Nanobody design against an HxlR family transcriptional regulator

An aspartate sits on a loop between helices in the target, a DNA-binding HxlR family transcriptional regulator from Promicromonospora, with largely nonpolar surface nearby. The binder is a 113-residue nanobody (VHH) modelled against this site. All structures and binding effects described here are computed predictions, and none is measured.

Target sequence: MTPISREARLESLTAKMPGGPDSPCDSETHELTRDLMGQVADRWTLLVVASLSDGPQRFSTIQAVVAGVSHRMLSKTLRGLVRDGMVTRTAYAEVPPRVEYELTPLGWKLMDLAHGFVDWAQDHGQQLRDSREQFDRGSAAG

Starting binder sequence: DVQLVESGGGLVQPGGSLRLSCAASESISSSKNMAWYRQGPGEQRELVAVILLGFLTNYADSVKGRFTISRDNAKNMVYLLMSNLRPEDTAVYYCNRVDKSPWGQGTQVTVSS

Predicted complex (target, then binder):
């Protein structure tokens, strides 16, 4: 197996960046991409998506595991996820009605990305901490 | 038929520490989301700590800064490190998947001088 060259690696990464030649760039796609990146970084959104990784959940259950989230904020977060097609809301005809939220196939892909980031951070955690310590020790000399 | 075994509880003085352990069967422990709950006498079971996706932790306000949940996937173990314990932490502590049956027997934590 021949290792990919530095130049080929850079060309591949650059081509897929927003504005690159292989980018699906129009202004709407670019804005959506930035919006989704912000959502992945948002604490409430990530926790809510993570809470659904074992299957459908009720609002009250999600609120319990995402401790500290207000009813209003959780409702807003779930509406956004439903609007974006990451989550489906299903109301069952019961007394009182039972409402559940579940990840869609697209939501599962978002979860896979989040899981990948987690794995990367865990795999390189000590290296990251060591680098920060070394930098901070050198900066103290100034 | 319940395959959740909580352990590590006991009698401890205020300000003390305990580490709870949870051994779960593969069918239960394969879940990425695990939690610790507690139930005081005559109270409903309440969530205390949760670990999502193996790393994202969240805590009830009453224990934040004092309790730490962690998970050892190689051993199929979930832990709850409790520090600076208070009498109001007295309860039976349970581990489980988020809002799922079955439940184990729990482990009693009693904080008393």

Residues are numbered sequentially along each chain, with no antibody numbering scheme. At the start, the binder's CDR1 hydrogen-bonds to target A50, S53 and D54, while its CDR2 lays nonpolar side chains over target L46, L47, A50, M111 and V118. Binder L47, V50 and V98 gather around target V65. Each round edits the best design so far.

Round 1. The L53Y and F55S variant is set against the starting design, and its predicted binding is superior. In CDR2, binder L53 touches target A50 and M111. The tyrosine keeps M111, meets target S53, and hydrogen-bonds to target D112, a bond leucine cannot make. The serine gives up the phenylalanine's contact with target V118. Elsewhere, binder K32 and R97 gain salt bridges to target D54. The added polar bonds plausibly outweigh the lost nonpolar contact, though the edits are not tested separately. Both carry forward.

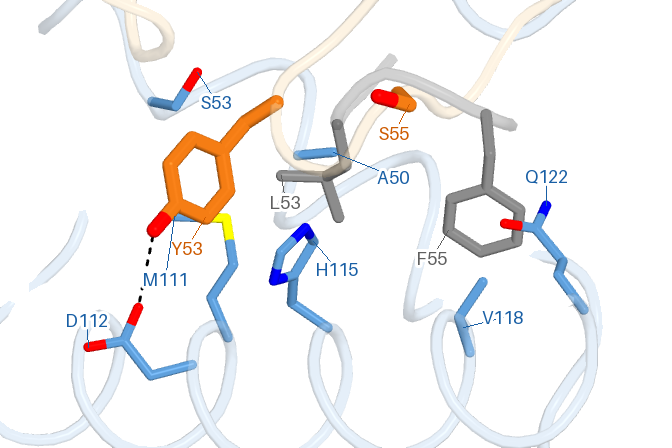
L53Y and F55S near target M111, D112 and V118, with old side chains gray, new ones orange and target residues blue. Here and below, any dashes link polar atoms that lie close in one sampled model; the text follows the consensus of the predictions, so the two can differ.

Round 2. Within the binder's CDR1, S31I, K32R and M34L together increase predicted affinity. Binder K32 has a salt bridge to target D54. The arginine keeps it, adds hydrogen bonds involving the backbone at target S53 and D54, and lies against target W108. Its broad, flat charged group suits an acid with an aromatic ring nearby. Binder I31 loses the backbone bond to target S53 and only grazes D54, and position 34 stays out of contact. Binder S55 also gains a hydrogen bond to target H115, while R97 loses its salt bridge. The arginine is the likeliest contributor, but it is not isolated. All three edits carry forward.

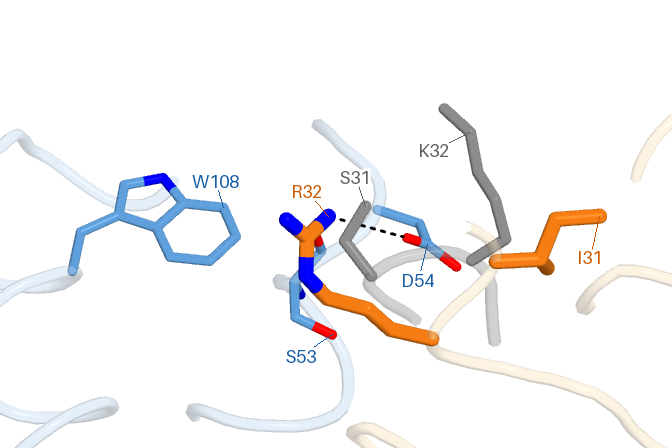
K32R and S31I beside target S53, D54 and W108.

Round 3. R32I with L56D may render the binder far less potent than the best design so far, according to the prediction. The isoleucine finds nonpolar contacts around target A50 and M111 but gives up the arginine's bonds to target S53 and D54. In CDR2, binder L56 rests against target L46 and V118, whereas the aspartate only brushes target L47. Removing a charge from beside an acid and adding one to a greasy patch could each be costly. The edits are dropped.

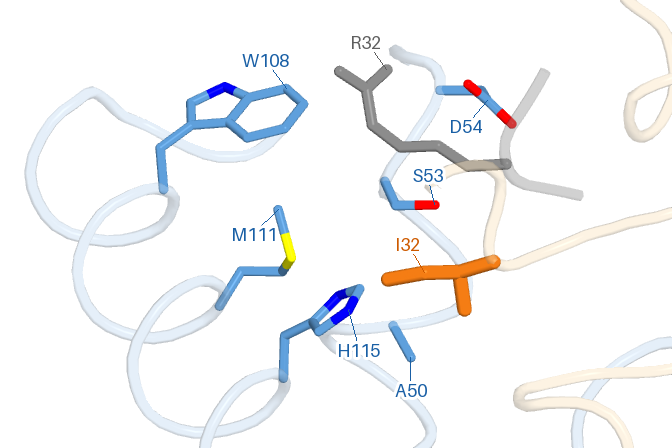
R32I among target A50, S53, D54, W108, M111 and H115.

Round 4. What I31R, V50Q and D99Q do to predicted binding, relative to the best design so far, is reduce it sharply. The variant cannot be placed reliably on the target, so only the old contacts offer clues. Binder I31 is peripheral, V50 touches target V65, and D99 in CDR3 hydrogen-bonds to target T61. A polar glutamine may fit poorly against the valine, but the cause is unresolved. None of the edits is kept.

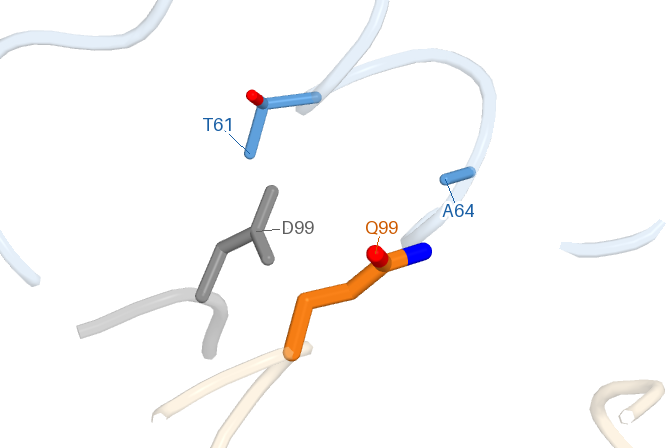
D99Q near target T61 and A64.

Round 5. In silico, the affinity of the Y53F and S55T variant declines relative to the best design so far. The phenylalanine keeps the ring's contacts with target A50, S53, M111 and H115 but lacks the hydroxyl that bonds to target D112. The threonine loses the serine's bond to target H115 and only skims target V118 and Q122. With the ring's contacts preserved, the missing hydrogen bonds are the likely cost, though their shares are unknown. Binder Y53 and S55 stay.

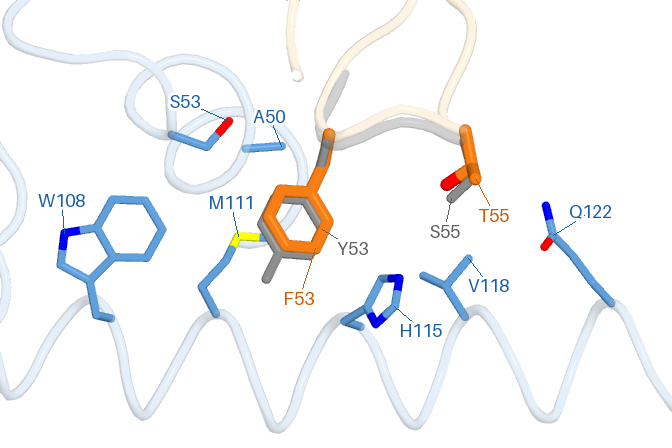
Y53F and S55T with target M111, H115, V118 and Q122.

Round 6. With Y53W, N58W and K100H, predicted binding comes out much weaker than for the best design so far. No dependable arrangement of the complex emerges. Before the edits, binder Y53 bonds to target D112, N58 touches target A67, and K100 scarcely reaches target D54. Two bulky tryptophans may crowd the CDR2 face, but no modelled contacts confirm this. The variant is set aside.

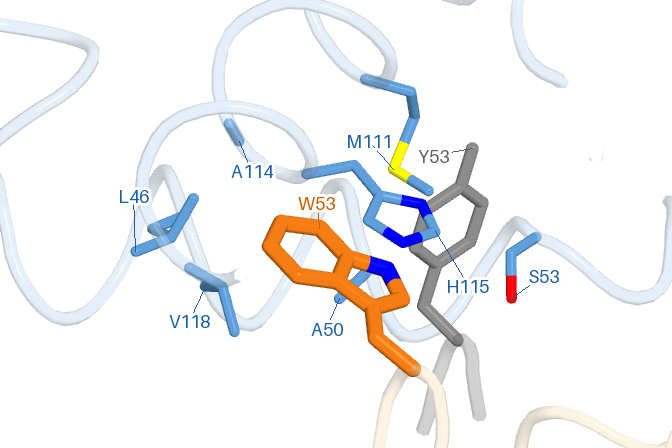
Y53W near target A50, S53, M111 and H115.

Round 7. The Y53L and S55W variant is set against the best design so far, and its predicted binding is inferior. Back to leucine, binder position 53 touches target A50 and M111 but loses S53, H115 and the bond to D112. The tryptophan trades the serine's bond to target H115 for contact with target V118 and Q122. This resembles the starting pair of a leucine and a large aromatic, and again suggests that nonpolar contact here does not replace hydrogen bonding. Neither edit is kept.

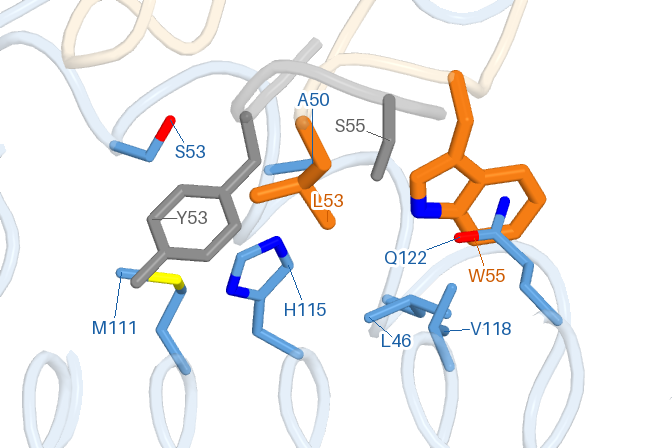
Y53L and S55W with target A50, M111, H115, V118 and Q122.

Round 8. Within the binder, V50Y and Y53E greatly decrease predicted affinity. The new tyrosine at 50 keeps contact with target V65 and adds a hydrogen bond to its backbone. The glutamate bonds to target S53 and H115, but loses the bond to D112 and brings a negative charge near that acid. Binder R32, although unedited, loses its salt bridge to target D54, its bond to target S53 and its contact with W108. The new bonds apparently do not make up for this disturbance of CDR1. Both edits are dropped.

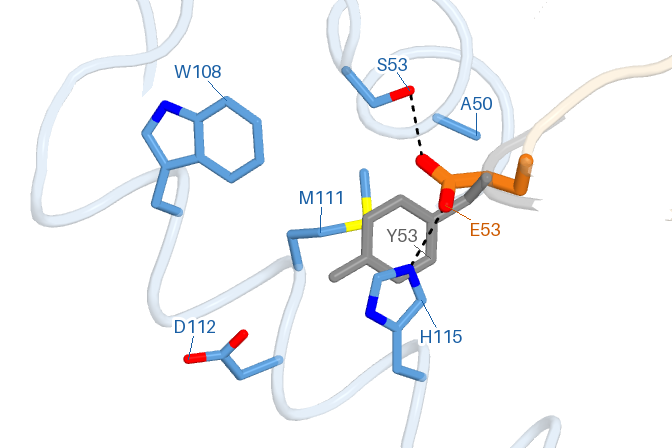
Y53E among target S53, M111, D112 and H115.

Round 9. L52Y, S55Y and L56F may render the binder far less potent than the best design so far, as modelled. The variant has no trustworthy placement. Binder L52 had fitted against target A50 and S51, S55 had bonded to target H115, and L56 had covered target L46 and V118. Three added rings may be too much bulk for a loop lying close against helices. The edits are not kept.

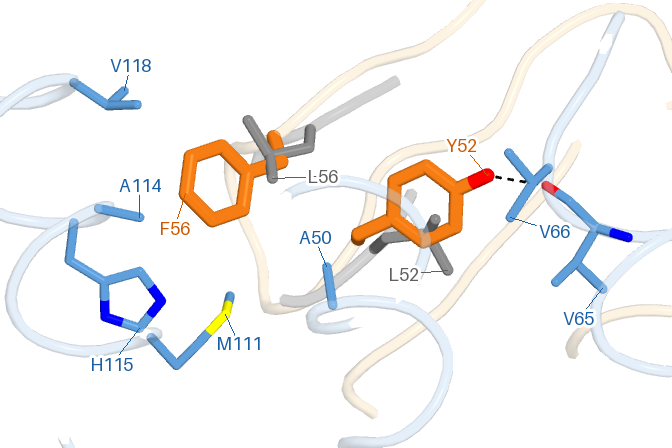
L52Y and L56F near target A50, V65, M111 and V118.

Round 10. What N33K and V98N do to predicted binding is reduce it steeply from that of the best design so far. The complex is too uncertain to yield new contacts. Binder N33 hydrogen-bonds to target S53 and to the backbone of A50 and S51, and a long lysine is unlikely to reproduce the geometry of that short amide. The other edit puts a polar group where binder V98 meets target V65. Either could be responsible, and both are discarded.

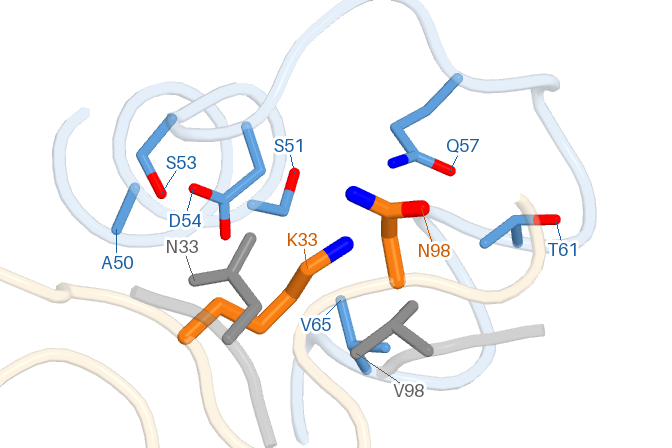
N33K and V98N with target A50, S51, S53, D54 and V65.

Round 11. In silico, the affinity of the Y53K and D99Y variant falls far below that of the best design so far. No reliable binding mode is found. A lysine could in principle pair with target D112, but it lacks the ring that lies against target M111 and H115. The tyrosine at 99 replaces the binder's hydrogen-bond partner for target T61. The two effects cannot be separated, and neither edit stays.

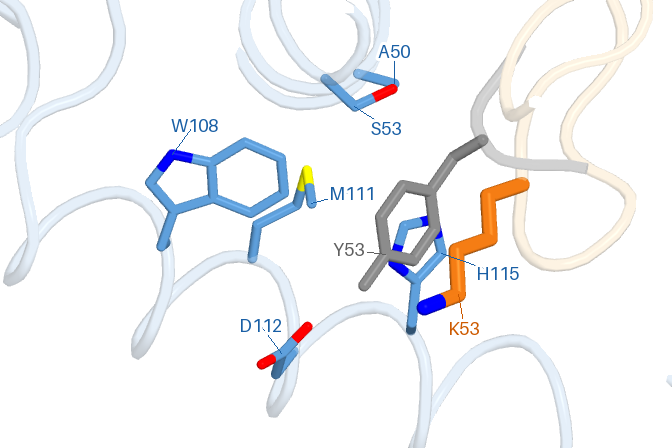
Y53K near target M111, D112 and H115.

Round 12. With N33Y and N58S, predicted binding comes out much weaker than for the best design so far. The model cannot settle the binder on the target. As in round 10, the amide of binder N33 is gone, this time for a ring that may not fit against the target backbone at A50 and S51. The shorter serine may also lose binder N58's contact with target A67. Both asparagines remain.

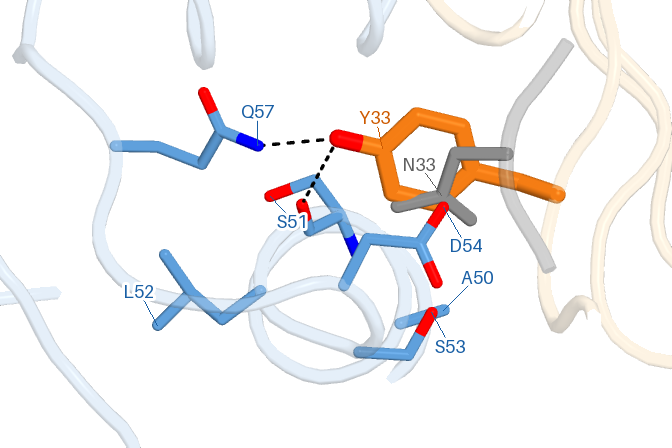
N33Y beside target A50, S51, S53 and D54.

Round 13. The R32H, Y53L and V98W variant is set against the best design so far, and its predicted binding is far inferior. Its position on the target is uncertain. Histidine is shorter than arginine and mostly neutral, so it is a doubtful partner for target D54. Leucine cannot bond to target D112, and tryptophan adds considerable bulk at target V65. Any of these could contribute, and all are dropped.

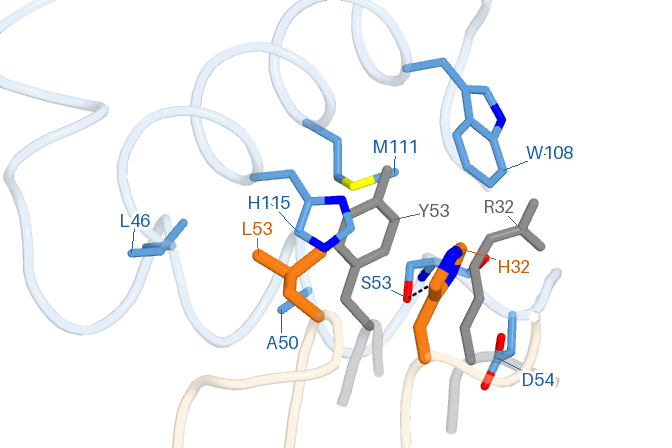
Y53L and R32H with target S53, D54, W108, M111 and H115.

Round 14. Within the binder, V50Y and V98S strongly decrease predicted affinity. No credible complex is obtained. Both binder valines touch target V65, and the edits make one much larger and the other smaller and polar, which may spoil the fit around it. V50Y also appears in the large loss of round 8, but is never tested alone. The valines are retained.

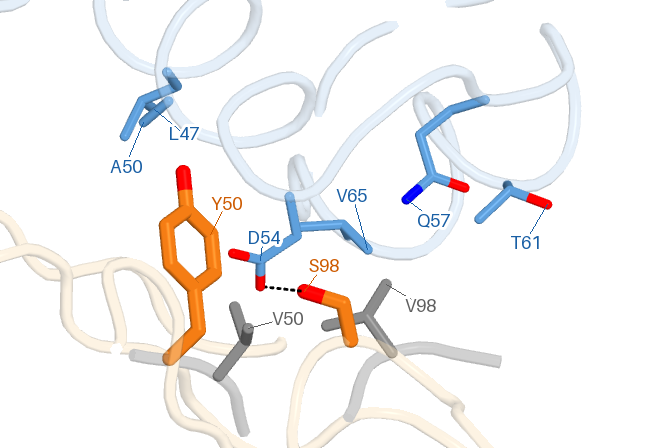
V50Y and V98S near target T61 and V65.

Round 15. G54Q with V98L may render the binder more potent than the best design so far, according to the prediction. Binder position 54, in CDR2, has no lasting target contact as glycine or glutamine. In CDR3, the leucine touches target V65 as the valine does. Binder L52 also reaches V65, while D99 loses its bond to target T61. A slightly longer aliphatic side chain may fit better, but the contacts do not clearly explain the gain, and the L52 contact also appears in losing variants. Both edits carry forward.

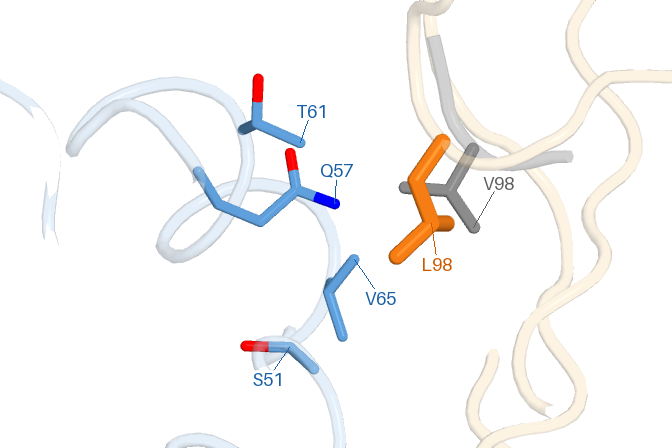
V98L with target S51, Q57, T61 and V65.

The round 15 design is the best overall, carrying S31I, K32R, M34L, L53Y, G54Q, F55S and V98L. It is predicted to bind far better than the starting design, with moderate confidence in the modelled interface.

Final binder sequence: DVQLVESGGGLVQPGGSLRLSCAASESISSIRNLAWYRQGPGEQRELVAVILYQSLTNYADSVKGRFTISRDNAKNMVYLLMSNLRPEDTAVYYCNRLDKSPWGQGTQVTVSS

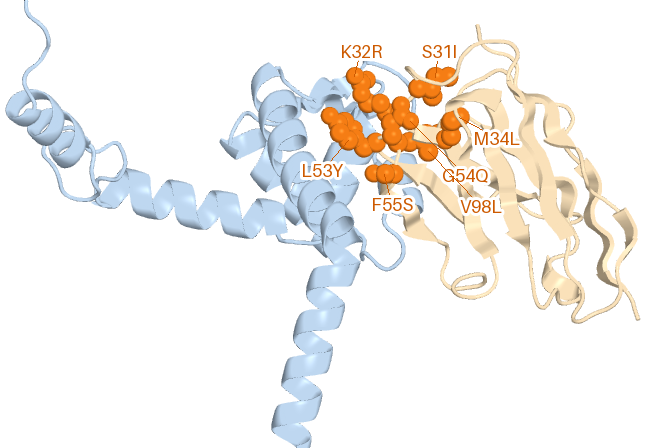
The whole final complex, with the target pale blue, the binder pale orange and side chains that differ from the start as orange spheres.

The predictions favor a binder that grips the target's A50 to D54 stretch with polar side chains: an arginine at 32 to pair with D54 and lie against W108, and a compact asparagine at 33 to bond with the backbone. At binder 53 they favor tyrosine, whose ring meets target M111 and H115 while its hydroxyl reaches D112. Serine is the favored residue at binder 55, although its bond to target H115 is absent from the final model. Leucines at binder 47, 52, 56 and 98 cover the nonpolar surface formed by target L46, L47, A50 and V65, and binder N58 bonds to the backbone of V65.

The predictions argue against replacing binder R32, N33 or Y53, placing acids at 53 or 56, crowding CDR2 with more rings, or putting polar side chains at 50 and 98. Because every round changes several residues at once, these preferences are inferred from combinations of edits.